# A helical minibinder against the loops of a Lipomycetaceae hydrolase domain

A surface made mostly of loops poses a mixed chemical problem. Nonpolar side chains that gain from burial lie beside carboxylates and backbone groups that need hydrogen-bond partners once water is displaced. The site considered here, on a phospholipase/carboxylesterase/thioesterase domain-containing protein from Lipomycetaceae, is such a surface.

The target sequence, possibly one domain of the protein: MAPRLPTPADFPGGAVVSITPPPAGTDLTHAILLLHGIGDTISPFSTLASRLNLPRAAIIALQAPRQMPFDIGGFQWGDDIVFSKDPTNASESSDDDEFLSPDAQFSRSRMFLGDIIKQVLEKKCGFAASENVILWGYGQGGMAALDIATCRMNLCAVISVGGWIPSCIRPRDIIDLPRSTSVLICGGDTKSNITDERVKHAEELFKECRRIKFPMKGDLMPRNMDEMSPILRFLLRILVPEELEKQGYT

The starting binder, with 64 residues and four helices: MSFSELEEKGEKKGIKSFSEFVKYVRKNPDDKELVNSLIFILELVELMYGSSAFAKKIKKIASQ

Predicted structure:
Amino acid sequence: MAPRLPTPADFPGGAVVSITPPPAGTDLTHAILLLHGIGDTISPFSTLASRLNLPRAAIIALQAPRQMPFDIGGFQWGDDIVFSKDPTNASESSDDDEFLSPDAQFSRSRMFLGDIIKQVLEKKCGFAASENVILWGYGQGGMAALDIATCRMNLCAVISVGGWIPSCIRPRDIIDLPRSTSVLICGGDTKSNITDERVKHAEELFKECRRIKFPMKGDLMPRNMDEMSPILRFLLRILVPEELEKQGYT
Amino acid sequence: MSFSELEEKGEKKGIKSFSEFVKYVRKNPDDKELVNSLIFILELVELMYGSSAFAKKIKKIASQ
Repeated sequence: MAPRLPTPADFPGGAVVSITPPPAGTDLTHAILLLHGIGDTISPFSTLASRLNLPRAAIIALQAPRQMPFDIGGFQWGDDIVFSKDPTNASESSDDDEFLSPDAQFSRSRMFLGDIIKQVLEKKCGFAASENVILWGYGQGGMAALDIATCRMNLCAVISVGGWIPSCIRPRDIIDLPRSTSVLICGGDTKSNITDERVKHAEELFKECRRIKFPMKGDLMPRNMDEMSPILRFLLRILVPEELEKQGYT
Repeated sequence: MSFSELEEKGEKKGIKSFSEFVKYVRKNPDDKELVNSLIFILELVELMYGSSAFAKKIKKIASQ
């Protein structure tokens, strides 16, 4: 059965979503969830969704379920990240994410996103998670996307910009390795949280994992077509593989 | 240390906002629990989110 376009009514009460249908004249086959960063709202990703024009994809910008404390504003996917040692001594080359606690392994977001995928996207709308659901997350949203693909369910793909899998999530503790989700891990080429060690960690968990380095300081969402193009190529290989082949894309 | 933990600690002192937390710490450097909590959160923000709009927002509030 072909999936149907989600509507806001399909989602649990209190969930904040923005739904962009695929361009006119294309079939609907995939759902892409956009997951914003810590302290953000749905709004910038709703705007991004309207500009992507990805064929065959319903794009769902989803607001994180927890409000930031105090008057900081914006929303977050999981509990705050808790450090167990002095972060001023942290090194970019460190494999050890002992700064993260087990609660900061995104267990709450794993439950929230898992319920969205299972109860809304699969049950109500007909998207098969392992074949037709893609998560694209920024920062904390990228960490949440990688977490659910590692710990709870296989997906079609995960794109993470600035997110990684904490070292406390060890391959020996994960059922069904290697994970079948196709993973794209993105970050800047300088002052990035996406270290070689963190990419290697993801490569140990996922059958297909690719790395993109943006020409930027830090780990920002793409700001121009040169930075966006590798992500679009990854998505188009999934959405329109026959067209990508005709145009010579690898 | 988490932003939720920071909020909890601030509430015990009647602090209602992050900017008030920063002001309290500046006026009360001997309150080592709250001083250390703020230091950890700011280092977390720099280490995890350093170039992001969130980090800029937090640093702006912390600088007054």

All structures and changes in binding described here come from computational prediction, and none from experiment. Each variant is made from the template, meaning the best design up to that point, and every substitution is in the binder.

## The target's F70 loop and its neighbours

The first variant combines F18D and I58T. In the template, F18 in helix 2 lies against target F70 and I72 and hydrogen-bonds through its backbone to target D71, while I58 in helix 4 also meets I72. The variant ranks far worse and is set aside. The model cannot place it reliably, so its contacts are unknown. Putting a charge and a hydroxyl where hydrocarbon covered a nonpolar loop is a plausible cause, though the two effects cannot be separated.

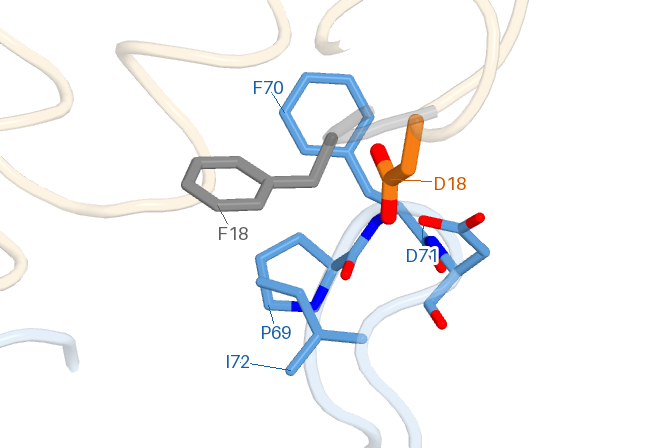
F18D, laid onto the template's pose near target P69, F70, D71 and I72, with the old side chain gray, the new one orange and target residues blue. Only one of the repeated predictions is pictured each time, with dashes for its possible hydrogen bonds; the description keeps to bonds found in a majority of the models.

E7R and L44F come next. Binder E7 rests on target P69 and F70 and hydrogen-bonds to the F70 backbone, and binder L44 touches target I81 and F83. The result is a large predicted loss, and the template stands. No dependable binding geometry emerges. Arginine cannot accept a hydrogen bond as glutamate does, and a rigid ring may fit poorly in the space leucine occupied, so either could contribute.

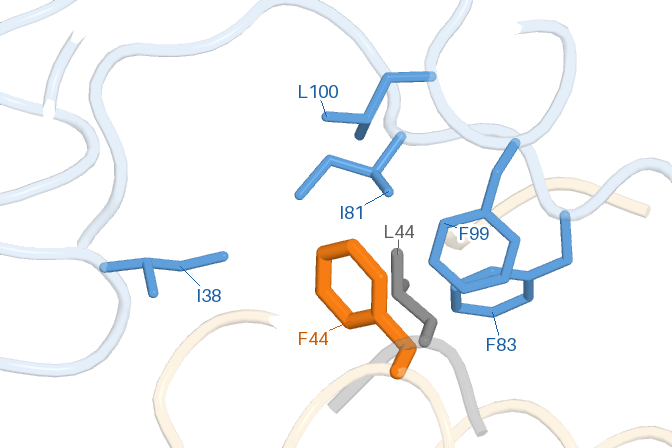
L44F among target I38, I81, F83, F99 and L100.

Another variant pairs F3Y with S17N. Binder F3 nestles against target M68, P69 and I72, and S17, in a binder loop, touches target D71. By the model, this variant is far less likely to bind, and it is dropped. Its placement is again too uncertain to give contacts. The tyrosine hydroxyl may be costly to bury among nonpolar groups, or asparagine may disturb the binder's loop.

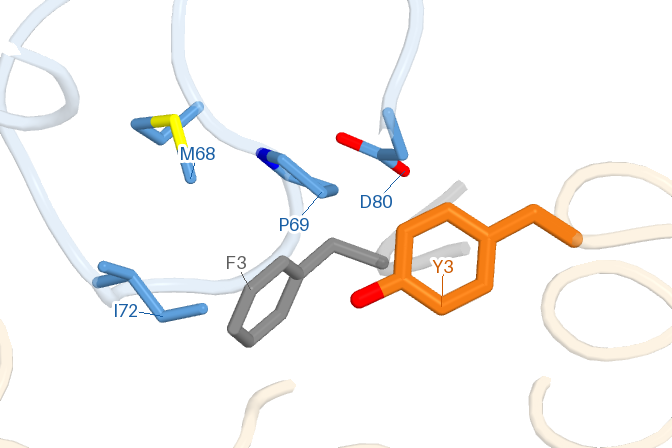
F3Y, laid onto the template's pose, with target M68, P69, I72 and D80.

## The face of the binder's third helix

L44M and L47K alter neighbouring turns of helix 3. L44 contacts target I81 and F83, whereas L47 makes a hydrogen bond from its backbone to target N193. The predicted effect is positive, and both substitutions enter the template. M44 now lies on target F83 and K47 on target F99. Elsewhere, binder F40 reaches F99, binder I15 reaches target F70, and the backbone of binder F18 trades its bond to D71 for one to the F70 backbone. Lysine may suit this spot because its methylene chain can cover a ring while its charge stays in water, but the gain belongs to the pair.

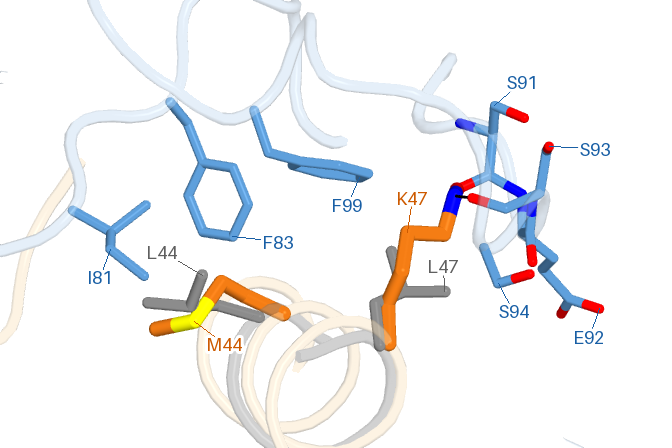
L47K and L44M with target I81, F83, F99 and the stretch from S91 to S94.

F40R is tried alone. In the current template, binder F40 touches target F83, K85, A90 and F99. The variant ranks better and becomes the template. R40 keeps the contact with F83, hydrogen-bonds to that residue's backbone and forms a salt bridge with target E98. Binder M1 also gains backbone hydrogen bonding to target S84 and binder L6 reaches F83, while binder S51 loses its bond to the backbone of target D219. Arginine probably fits because it offers both a surface for the aromatic ring and donors for nearby oxygens, which phenylalanine lacks.

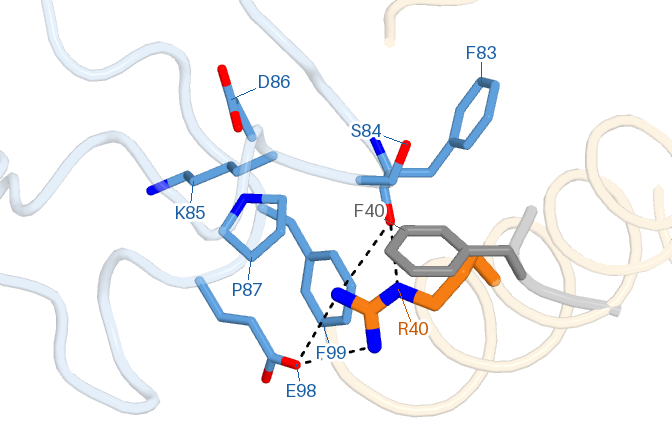
F40R beside target F83 through P87, E98 and F99.

E7D is then combined with M44L, which restores the original leucine. Binder E7 holds its contacts with target P69 and F70, including the bond to the F70 backbone, and binder M44 by now spans target I81, F83 and F99. The calculation disfavors the pair, so E7 and M44 stay. D7 touches only F70, without the hydrogen bond. L44 keeps I81 and F99 but loses F83, although binder M48 picks up target L100. Both new side chains have less reach, which may account for the loss.

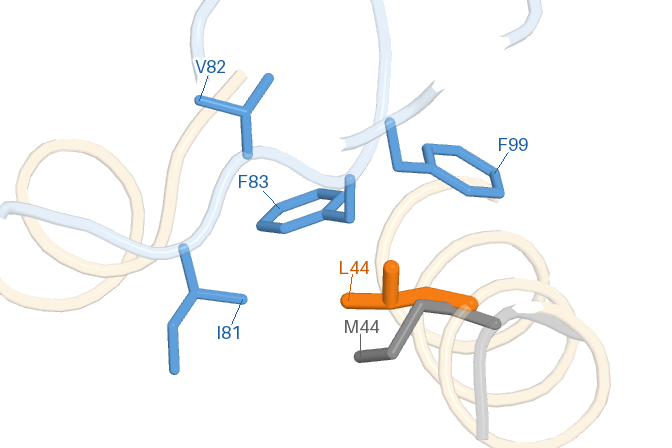
M44L with target I81, V82, F83 and F99.

## The binder's loops and outer helices

K16W changes a loop residue that only grazes target F70 and D71. The predicted effect is about neutral, and the template keeps K16. Tryptophan makes the same marginal approach to those residues. The position seems too peripheral for a larger side chain to find anything to cover.

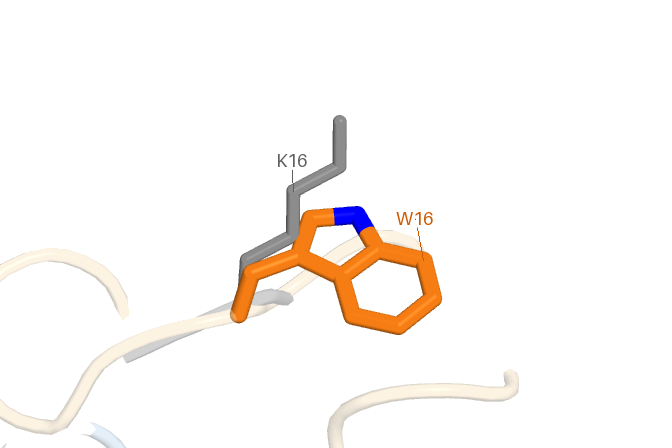
K16W, with no target residue near enough to be drawn.

S2F and F54M lie toward opposite ends of the binder chain. S2 sits at the fringe of target I81, V82 and F83, while F54 in helix 4 covers target I38 and M68. The predicted effect is strongly negative, and neither is kept. F2 meets target D80 and V82, and M54 retains I38 and M68 while adding a main-chain hydrogen bond to I38. Other contacts form too, but the main-chain bonds from binder M1 to target S84 and from binder F18 to target F70 disappear, as does the contact of binder F21 with F70. The local gains may come at the expense of the fit elsewhere.

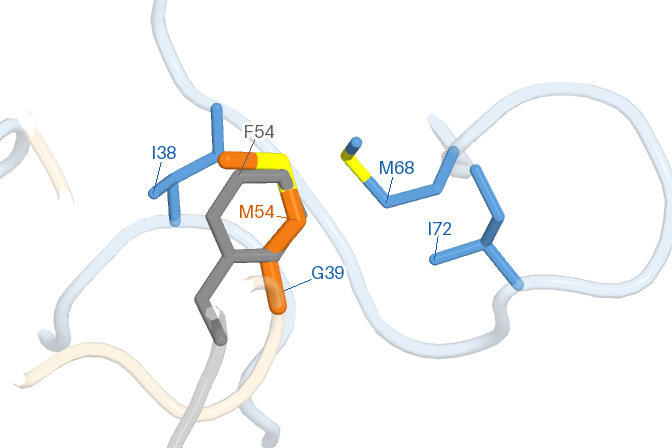
F54M against target I38, G39, M68 and I72.

S17N returns, this time with F3S. In this template binder F3 lies on target P69 and I72, and binder S17 merely brushes target F70 and D71. The variant ranks far worse, leaving the template unchanged. N17 remains marginal. S3 keeps P69 and hydrogen-bonds to target D80 and, backbone to backbone, to target I81. The binder shifts, however, taking its F18 off I72 and its F21 off F70. New polar bonds apparently do not replace the lost nonpolar cover, though a contribution from N17 cannot be excluded.

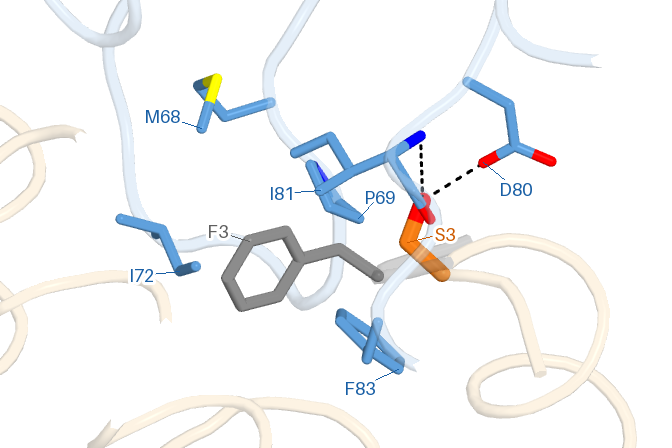
F3S with target M68, P69, I72, D80, I81 and F83.

S52D changes the loop before helix 4, where serine has only glancing contact with target Y138 and L220. A predicted loss follows, and S52 is retained. D52 settles against target I38, and binder A53, F54 and K57 gain contacts. Across the interface, though, binder R40 and K47 both lose the salt bridges they make with target E98 in the template, and R40 loses its bond to the target F83 backbone. A closer fit around helix 4 may be paid for along helix 3.

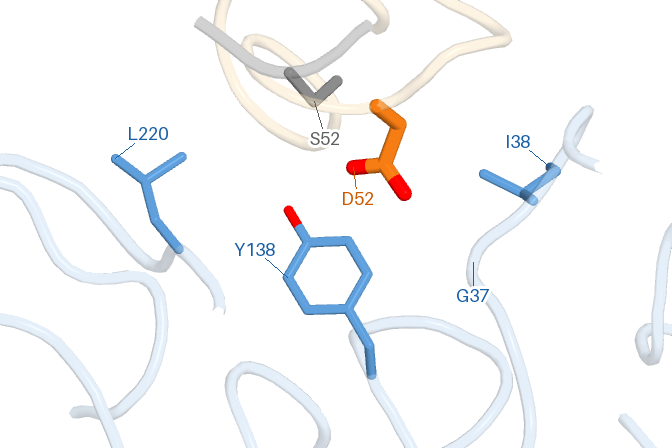
S52D near target G37, I38, Y138 and L220.

The same position is varied as S52W, together with K57L. Binder S52 skirts target Y138 and L220, and binder K57 hydrogen-bonds to the backbone of target G39, I72 and G73. This variant is strongly disfavored by the calculation and is discarded. W52 scarcely reaches Y138, and L57 touches I72 without any of the hydrogen bonds. The binder moves, and its M1, F3 and R40 each give up an interaction. Removing an ammonium group that ties target loops together is a likely cause, but the bulk of tryptophan may also matter.

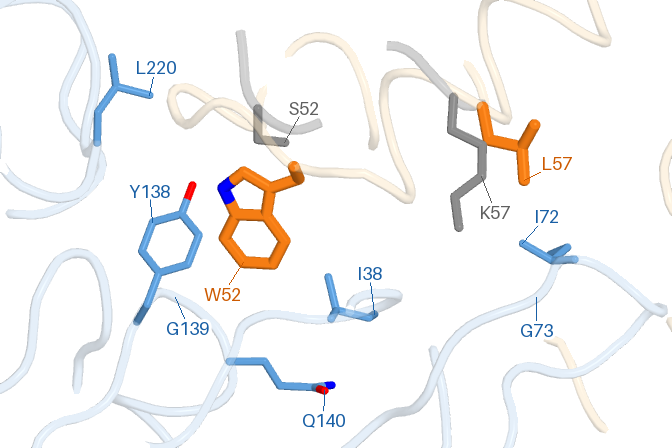
S52W and K57L with target I38, I72, G73, Y138 and L220.

## Side chains facing target F70 and I38

L6V changes a helix 1 residue that touches both target F70 and F83. By the model, the variant is less likely to bind, so leucine remains. V6 still meets both rings, binder M1 loses its side-chain contact with F83, and binder M48 and S51 gain contacts elsewhere. These changes do not clearly explain the result. The shorter, β-branched valine may fill the space less well or make a poorer helix.

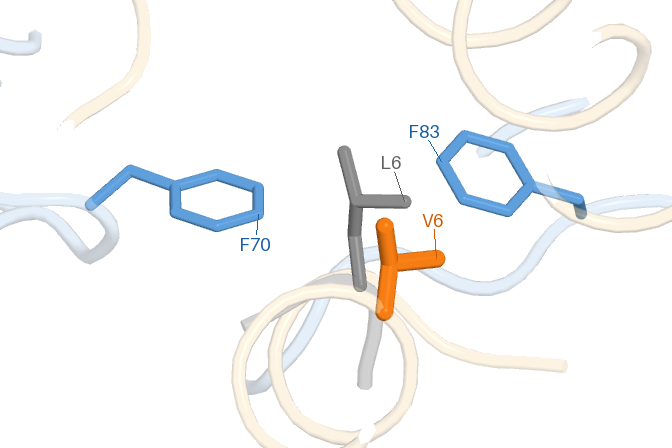
L6V with target F70 and F83.

Y49F removes the hydroxyl from a helix 3 ring that leans on target I38. The variant ranks worse, and the template keeps tyrosine. F49 still touches I38, so the contacts offer no explanation. The hydroxyl might suit a partly exposed position or serve the binder's own fold.

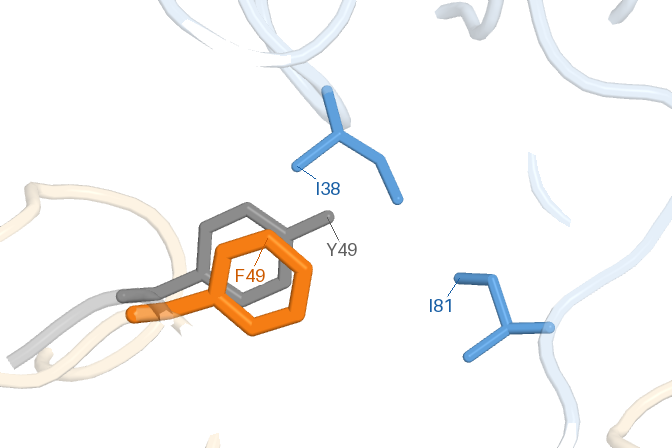
Y49F near target I38 and I81.

F3Y is next paired with F21S. Binder F3 covers target P69 and I72, and F21 in helix 2 meets target F70. The predicted loss is large, and both phenylalanines stay. Y3 contacts target M68 and P69 but no longer I72, and S21 hardly reaches F70. The binder shifts, parting its M1 backbone from target S84 and its L6 from target F83. Thinner nonpolar cover over the F70 loop probably contributes, although neither substitution is tested alone.

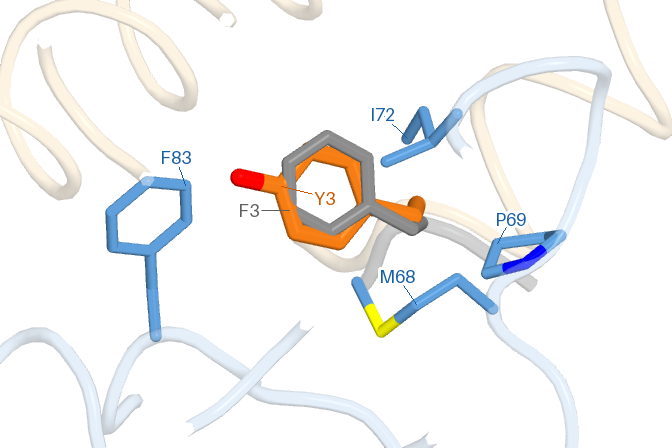
F3Y with target M68, P69, I72 and F83.

E7Y replaces the glutamate that lies along target P69 and F70 and hydrogen-bonds to the F70 backbone. The predicted effect is negative, and E7 is kept. Y7 touches both residues but makes no such bond. Since the aspartate variant also loses it, the position seems to need an acceptor at just the reach of glutamate.

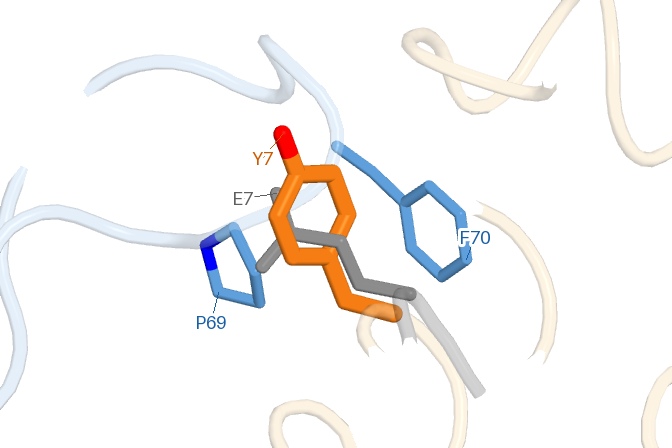
E7Y against target P69 and F70.

## The interface as a whole

The best design carries F40R, L44M and L47K. It ranks far better than the starting binder, and the model is confident of its interface.

Its sequence: MSFSELEEKGEKKGIKSFSEFVKYVRKNPDDKELVNSLIRILEMVEKMYGSSAFAKKIKKIASQ

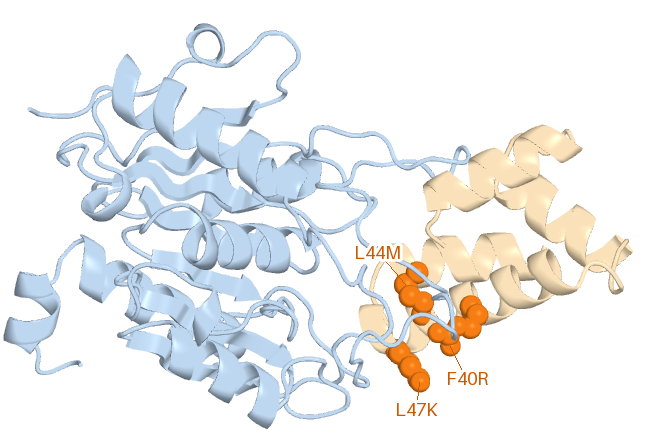
The final complex, with the target pale blue, the binder pale orange and the side chains introduced by F40R, L44M and L47K as orange spheres.

The predictions favor a nonpolar cradle for target P69, F70 and I72, built from binder F3, L6, I15, F18, F21 and I58, with binder Y49 and F54 covering target I38. Leucine is preferred to valine at position 6, and tyrosine to phenylalanine at 49. Support for the others rests on paired substitutions or modelled contacts alone.

Facing target F83, E98 and F99, the predictions favor long, flexible side chains on helix 3. These are arginine at 40 and, as a pair, methionine at 44 and lysine at 47, which together cover the rings and bring positive charge to E98. The target's exposed backbone is best met by polar partners, namely glutamate at binder position 7, the main chains of M1 and F18, and probably lysine at 57.

The calculation argues against small or polar replacements in the cradle, against giving up those backbone bonds, and against aspartate at 52, while added bulk at 16 brings no predicted benefit. It also tends to disfavor new contacts at the rim when they displace those around target F70, F83 and E98.